# Side-chain substitutions in a nanobody against an SseB-like protein

The starting design is a nanobody (VHH) modelled against a type III secretion system SseB-like protein from Kribbella, whose sequence here may cover just one domain.

Target: MSEYLVAPMEEPDWVVSAEELAAALRERWPLARVGLGAVEGSSMLLEALIPLQPAPRELGVALSGTGQAVTLEPADLEAAAEFAVWFAGTLLPGRGIHLIEPGSMRSVEIVAGVSADEVRAGLT

Starting design: EVQLVESGGGVVQPGGSLRLSCVASRINSKLPFVAWYRQTPGNQRDWLATIFEDFINFYADSVKGRFTVSRDNAKNTVYLQMNSLRPEDTALYYCRDFLWDYWGQGTLVTVSS

Predicted starting complex, target first:
């Protein structure tokens, strides 16, 4: 079990809509359980649990209250890397975001055209 | 440029509590990550907790349930609340900024009878 963060390493000029993320998650992972937690003052705008193969692997996703970061817990590195590439390409094309391991300084920038395997290798 | 200074260390009995502070100054932009570490002589620094934004927190298994990290943005201060302290928590405690890899000087916590 591990924890990852998908976030900018500089001040962003964008906000991810919880509703747009929910729709994108459901399209990409039809079995995802997605809940919008948009209560005024809430620290999380969206939470999702994505069942992965092989069972019982799961990916937990939460959009921060600013709409500018996503936490991944539970996650393994393969799932986190795949999510980060998909998230950047789908919701933030051309924006500077990173997959970050919160217990270290290790991070990998998600550049255009990067593969999940390349991202995973950058944190191995 | 980020400058971090830890404080709040001291001597406490087992089972006691302390709150450490990490003051961030000279910040020209938002400070996205602060983490707490501790170190005993001859050992690597051990990660304890990380805070991103106001409420996104991560904890090492060794301190979950006993330590809480928090932030006061008006004061540019990050706190580590340490409860149920044990002798093995004796260490030099550091805060760290992930983006620029700055460390503070450390604050000593001693847990002994």
């Amino acid at each position: 079990m591990s924890e990852y963060l998908v976030a900018p390493m500089e001040e962003p000029d964008w906000v991810v809509s919880a509703e747009e993320l929910a729709a994108a998650l459901r399209e990409r992972w039809p079995l995802a359980r997605v809940g919008l937690g948009a209560v005024e003052g809430s620290s999380m705008l969206l939470e999702a649990l994505i069942p992965l193969q092989p069972a019982p692997r799961e990916l937990g996703v939460a959009l921060s209250g600013t709409g500018q970061a996503v936490t991944l817990e539970p996650a393994d590195l393969e799932a986190a890397a795949e999510f980060a590439v998909w998230f950047a390409g789908t919701l933030l094309p051309g924006r500077g975001i990173h997959l970050i391991e919160p217990g270290s300084m290790r991070s990998v920038e998600i550049v255009a055209g990067v593969s999940a395997d390349e991202v995973r290798a950058g944190l191995t | 440029e980020v400058q971090l200074v830890e404080s709040g260390g001291g001597v406490v009995q087992p089972g006691g509590s302390l709150r450490l502070s990490c003051v961030a100054s000279r910040i020209n932009s938002k400070l996205p990550f602060v983490a707490w570490y501790r170190q005993t002589p001859g050992n690597q620094r051990d990660w304890l907790a990380t805070i991103f934004e106001d409420f996104i927190n991560f904890y090492a298994d060794s301190v979950k349930g006993r330590f809480t990290v928090s932030r006061d943005n008006a004061k540019n201060t990050v706190y580590l609340q340490m409860n149920s302290l044990r002798p093995e928590d004796t260490a030099l405690y550091y805060c760290r900024d992930f983006l620029w890899d700055y460390w503070g000087q450390g604050t000593l916590v001693t847990v002994s009878s």

Residues are numbered sequentially along each chain, without an antibody numbering scheme. All structures and effects described here come from prediction, and real binding may differ.

The nanobody sits with CDR2 against the target's strands: Phe52 rests on target Leu5, Ala7 and Ala69, while Glu53 hydrogen-bonds to target Ser64 and Thr66. Binder Trp47, Thr50 and Phe58 meet the target loop at Pro102 and Gly103. CDR1 reaches target Leu5 and Ile100, and CDR3 reaches target Met9 and Met105.

Each candidate is built on the baseline, the best design so far, and replaces it only by outperforming it.

## 1. D54S

Binder Asp54, in CDR2, has no lasting contact with the target. How would you characterise the predicted impact of D54S on the bound state?

It is essentially unaltered, and the baseline stands. Serine makes no lasting contact either, which may be why losing the charge matters little in this design.

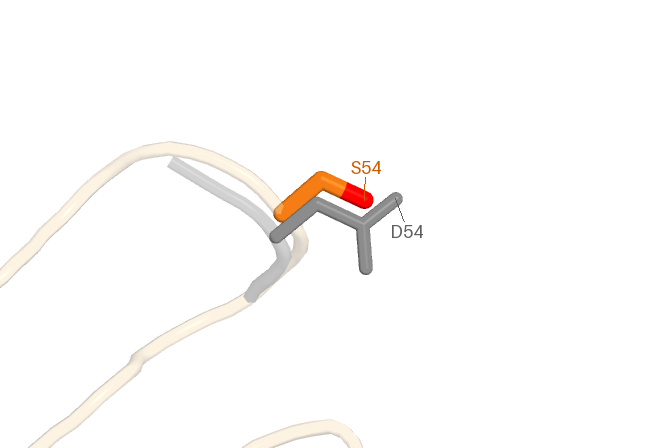
D54S, with the old side chain gray and the new one orange; target residues, blue in close-ups, are too distant to appear. In every panel, a dashed line is a polar contact in that particular model; the text follows the consensus of the predictions, so the two can differ.

## 2. K30M

Binder Lys30, in CDR1, just brushes target Glu11. Would the binder be expected to bind better or worse after K30M?

Worse, apparently, and the model cannot place the candidate reliably. Methionine is similar in length but uncharged, so it may forfeit a loose attraction to the glutamate.

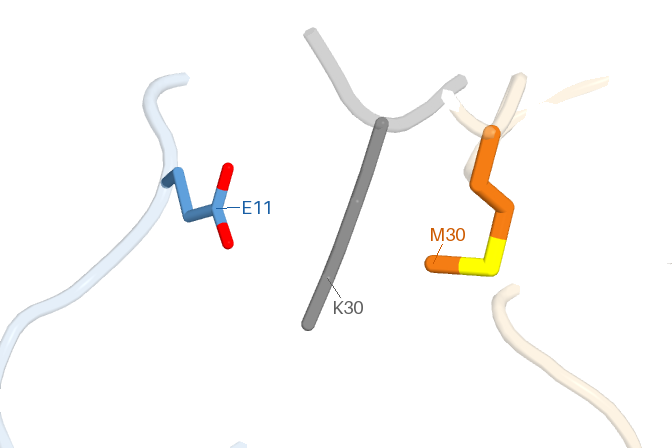
K30M beside target Glu11.

## 3. F33L and L99I

Binder Phe33, in CDR1, rests on target Leu5 and Ile100, and binder Leu99, in CDR3, on target Met9. Is the binder's predicted fit improved by F33L with L99I?

It appears so, and this becomes the baseline. Leu33 lies against target Ile100 and Met105, while Ile99 only grazes Met9. CDR2 contacts shift too: Thr50 gains packing with target Pro102, Phe58 reaches Leu5, Phe55 trades Ser43 for Thr66, and Glu53 loses both hydrogen bonds.

The smaller leucine may let the nonpolar surfaces settle together, but neither substitution can be credited separately.

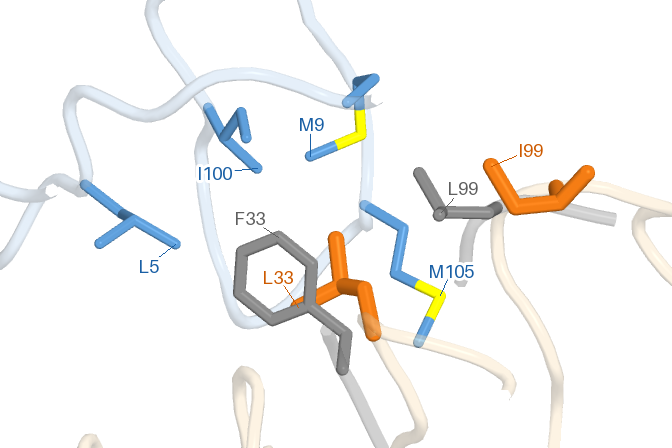
F33L and L99I with target Leu5, Met9, Ile100 and Met105.

## 4. I56A

Binder Ile56, in CDR2, now contacts Leu5 and Thr71 on the target's strands. Does I56A improve predicted binding to the target?

Yes, and it is carried forward. Ala56 hardly reaches target Thr71, but binder Phe55 leaves Thr66 and gains Leu63, Ala69 and Thr71. Binder Phe58 loses its contact with target Leu5. Trimming the branched isoleucine probably makes room for the neighbouring ring to lie against the strands.

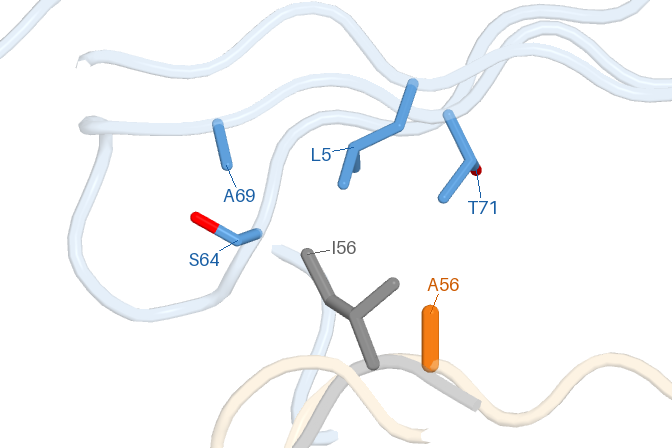
I56A with target Leu5, Ser64, Ala69 and Thr71.

## 5. E53G

Binder Glu53, in CDR2, now only skims target Thr66. Is E53G predicted to be a gain-of-affinity substitution?

No, predicted affinity falls sharply, and no dependable pose emerges. So slight a contact does not explain the loss. Glycine's flexibility may unsettle the loop carrying binder Phe52 and Phe55.

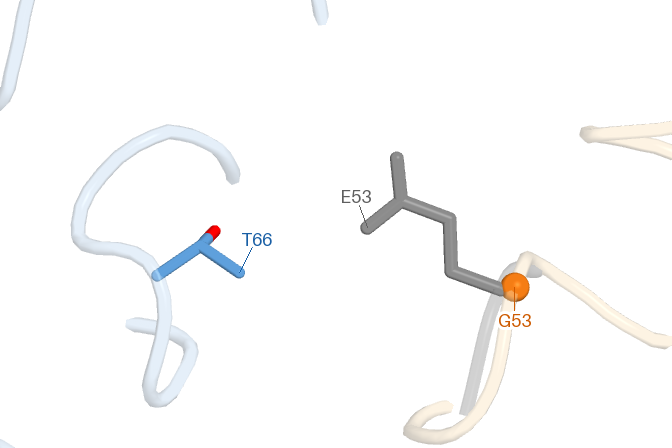
E53G overlaid on the baseline pose, near target Thr66.

## 6. D54S

Binder Asp54 still lacks a steady target contact, but the baseline now carries F33L, I56A and L99I. How would you characterise the modelled impact of D54S on this bound state?

It is strongly destabilised, and the binder's placement becomes uncertain. Contacts offer no explanation, though aspartate may help shape the repositioned CDR2 turn. A substitution that is neutral in one design need not be neutral in another.

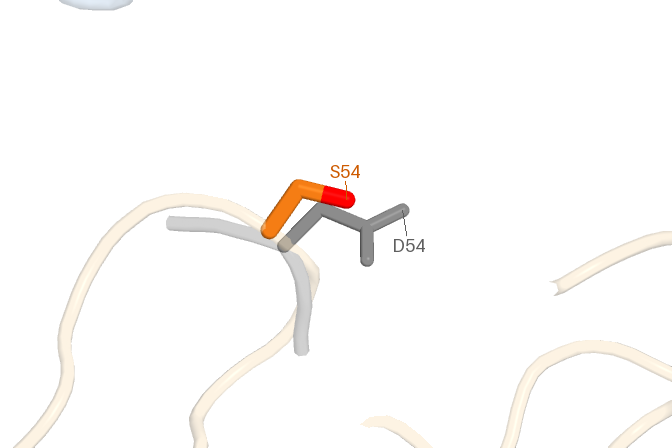
D54S, with no target residue near enough to draw.

## 7. F58A

Binder Phe58, in CDR2, lies against target Glu3 and Pro102. Would the binder be expected to bind better or worse after F58A?

Much worse, with no convincing bound arrangement. Aromatic rings stack well against proline, and alanine's methyl group is probably too small to replace that surface.

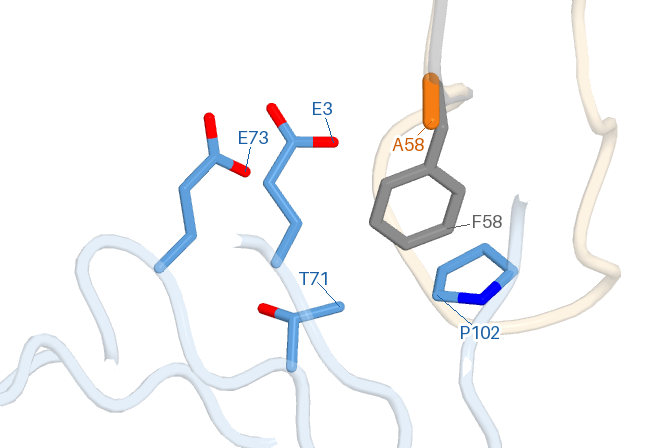
F58A overlaid on the baseline pose, with target Glu3, Thr71, Glu73 and Pro102.

## 8. V34L and F98H

Binder Val34, in CDR1, grazes target Met105, while binder Phe98, in CDR3, contacts target Met9, Ile100, Met105 and Ser107. Is the binder's predicted fit improved by V34L with F98H?

It appears not; modelled binding worsens greatly and the pose is unresolved. Histidine may be too polar for this largely greasy patch, or the larger leucine may disturb the nanobody's own packing. The pair does not tell us which substitution is responsible.

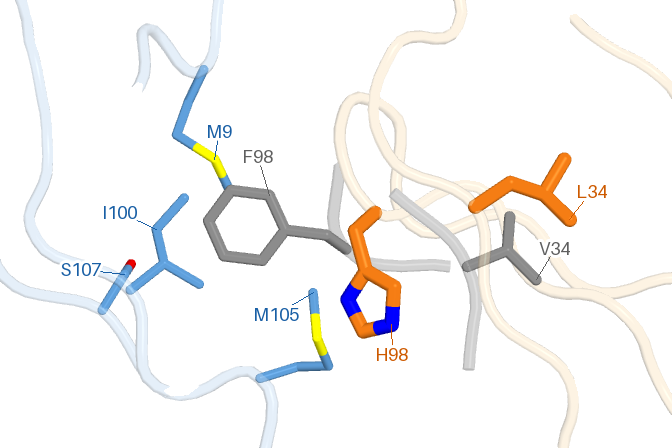
V34L and F98H with target Met9, Ile100, Met105 and Ser107.

## 9. F55K

Binder Phe55, in CDR2, nestles among target Met44, Leu63, Ser64, Ala69 and Thr71. Does F55K improve predicted binding to the target?

No, it makes it far worse, leaving no trustworthy pose. Lysine likely fails because it replaces a flat nonpolar ring with a flexible, charged chain on an uncharged patch.

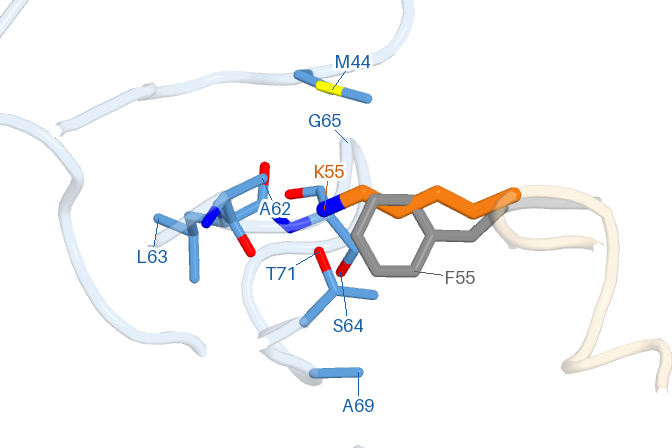
F55K overlaid on the baseline pose, with target residues including Met44, Leu63, Ser64, Ala69 and Thr71.

## 10. F55R

The same binder Phe55, resting on the patch around target Leu63 and Ala69, becomes arginine. Is F55R predicted to be a gain-of-affinity substitution?

No, expected affinity drops steeply, and the model finds no clear placement. Arginine has a flat end group, but its charge probably costs too much to bury here.

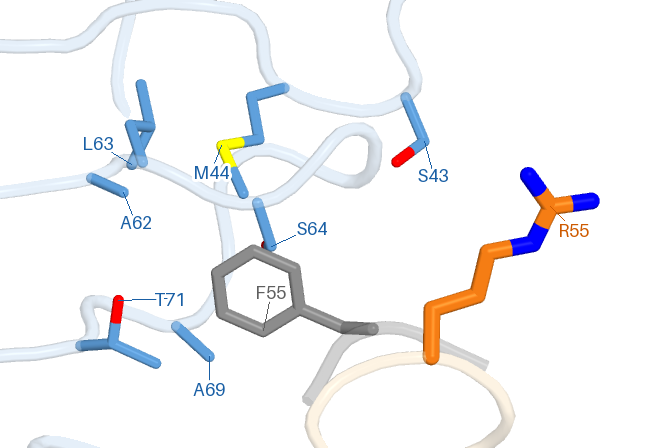
F55R overlaid on the baseline pose, with target residues including Met44, Leu63, Ser64, Ala69 and Thr71.

## 11. F58S

Binder Phe58, which contacts target Glu3 and Pro102, becomes serine. How would you characterise the predicted impact of F58S on the bound state?

It is severely destabilised, and the pose is in doubt. Like alanine, serine is small, and its hydroxyl apparently cannot compensate for losing the ring against the proline.

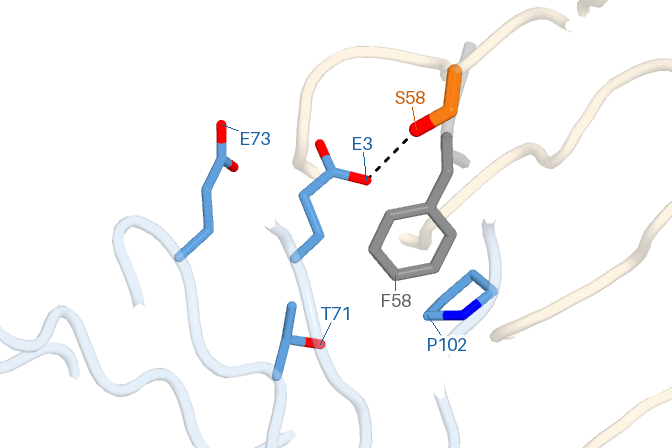
F58S with target Glu3, Thr71, Glu73 and Pro102.

## 12. E53F

Binder Glu53, lightly touching target Thr66, becomes a bulky aromatic residue. Would the binder be expected to bind better or worse after E53F?

Far worse, with no reliable pose. Both glycine and phenylalanine fail here, so glutamate's polarity or its effect on the loop may matter, though its contacts do not show how.

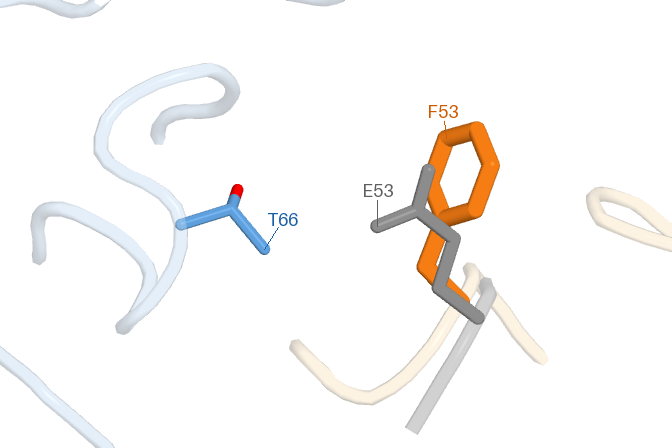
E53F overlaid on the baseline pose, near target Thr66.

## 13. F55W

Binder Phe55 spans target Met44, Leu63, Ser64, Ala69 and Thr71, and tryptophan offers a larger ring system. Is the binder's predicted fit improved by F55W?

It appears not; modelled binding worsens considerably. Trp55 keeps target Ser64 and Ala69 but loses Met44, Leu63 and Thr71. It is probably too broad to seat as phenylalanine does, suggesting that shape matters alongside lack of charge.

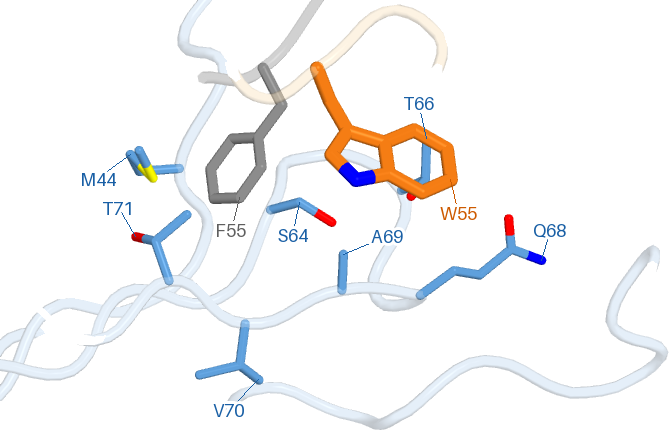
F55W with target residues including Met44, Ser64, Ala69 and Thr71.

## 14. F52T and F55Y

In CDR2, binder Phe52 covers target Leu5, Ala7 and Ala69, and binder Phe55 covers the adjoining patch around Leu63 and Thr71. Does F52T with F55Y improve predicted binding to the target?

No, it makes it much worse, and no credible pose remains. Threonine may leave a nonpolar surface uncovered, while tyrosine's hydroxyl may fit poorly. Their separate effects are unknown.

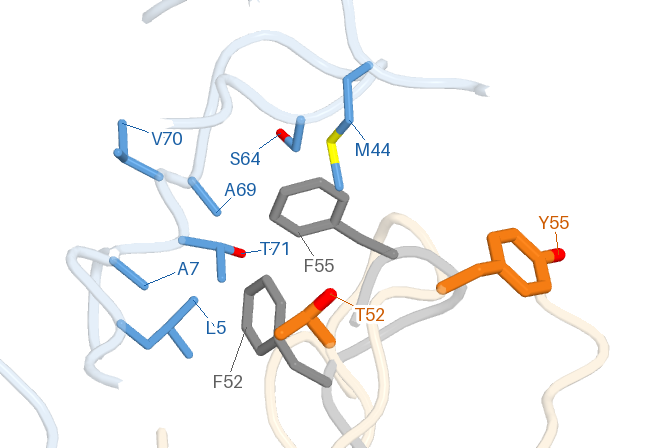
F52T and F55Y with target residues including Leu5, Ala7, Met44, Ala69 and Thr71.

## 15. T50N and R96Y

Binder Thr50, in CDR2, rests on target Pro102 and hydrogen-bonds to its backbone. Binder Arg96, in CDR3, hydrogen-bonds to the backbone of target Ser104 and lies along Met105. Is T50N with R96Y predicted to be a gain-of-affinity pair?

No, computed affinity is greatly reduced, and the binder has no settled placement. Backbone hydrogen bonds demand precise reach and direction, which either replacement could upset. The loss cannot be assigned to one of them.

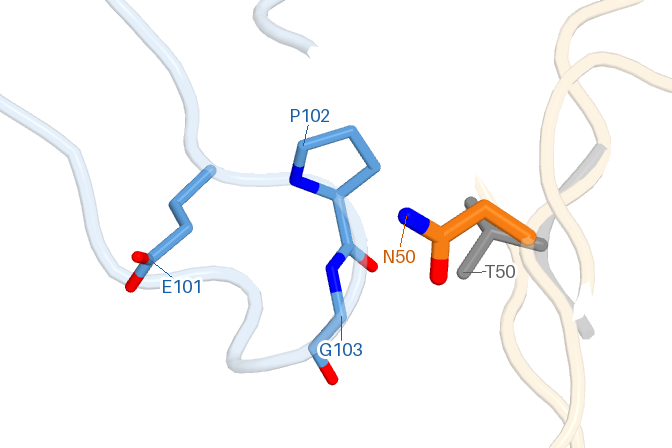
T50N, from this pair, overlaid on the baseline pose with target Glu101, Pro102 and Gly103.

## 16. F98G

Binder Phe98, in CDR3, contacts target Met9, Ile100, Met105 and Ser107, and glycine removes its side chain entirely. How would you characterise the predicted impact of F98G on the bound state?

It is stabilised, and this candidate becomes the baseline. Gly98 only brushes target Met9 and Met105, while binder Leu33 gains packing against Met105. The ring may have crowded this patch, or glycine may let CDR3 bend more comfortably. A residue with extensive contacts is not necessarily helping.

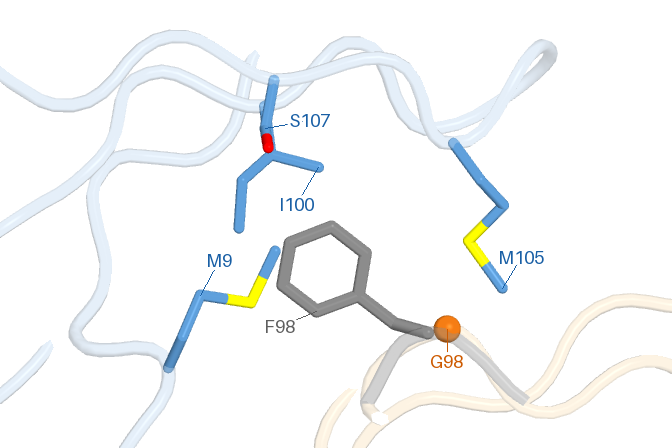
F98G with target Met9, Ile100, Met105 and Ser107.

## What this target wants from a binder

The best design carries F33L, I56A, F98G and L99I, and is predicted to bind far better than the start, with a confidently modelled interface.

Final design: EVQLVESGGGVVQPGGSLRLSCVASRINSKLPLVAWYRQTPGNQRDWLATIFEDFANFYADSVKGRFTVSRDNAKNTVYLQMNSLRPEDTALYYCRDGIWDYWGQGTLVTVSS

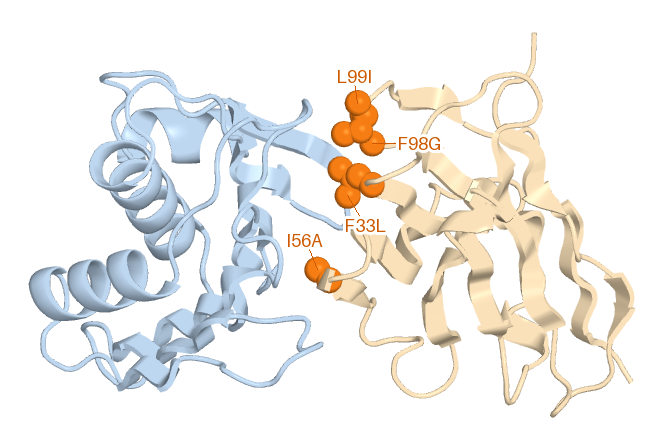
The final complex, with the target pale blue, the binder pale orange and the substituted side chains as orange spheres.

The predictions favor phenylalanines in CDR2. In the final model, binder Phe52 covers target Leu5, Ala7 and Ala69; Phe55 lies on Ser64 and Thr66; and Phe58 meets Glu3, Thr71 and Pro102. Charged residues or tryptophan at 55 fare badly, as do small residues at 58. Phe52 is replaced only within a pair, so its case is less certain.

Along the target's loop, the model places hydrogen-bond donors against the backbone: binder Thr50 to Pro102, Tyr37 to Gly103 and Arg96 to Ser104. Binder Trp47 lies against that loop, and Lys64 forms a salt bridge with target Glu3.

Around target Met9, Ile100 and Met105, the predictions favor modest nonpolar side chains, supplied by binder Leu33, Ala35 and Ile99. They also favor less bulk at binder positions 56 and 98, as alanine and glycine. Finally, they favor keeping binder Lys30, Glu53 and Asp54, whose replacement can be costly even with little or no direct target contact.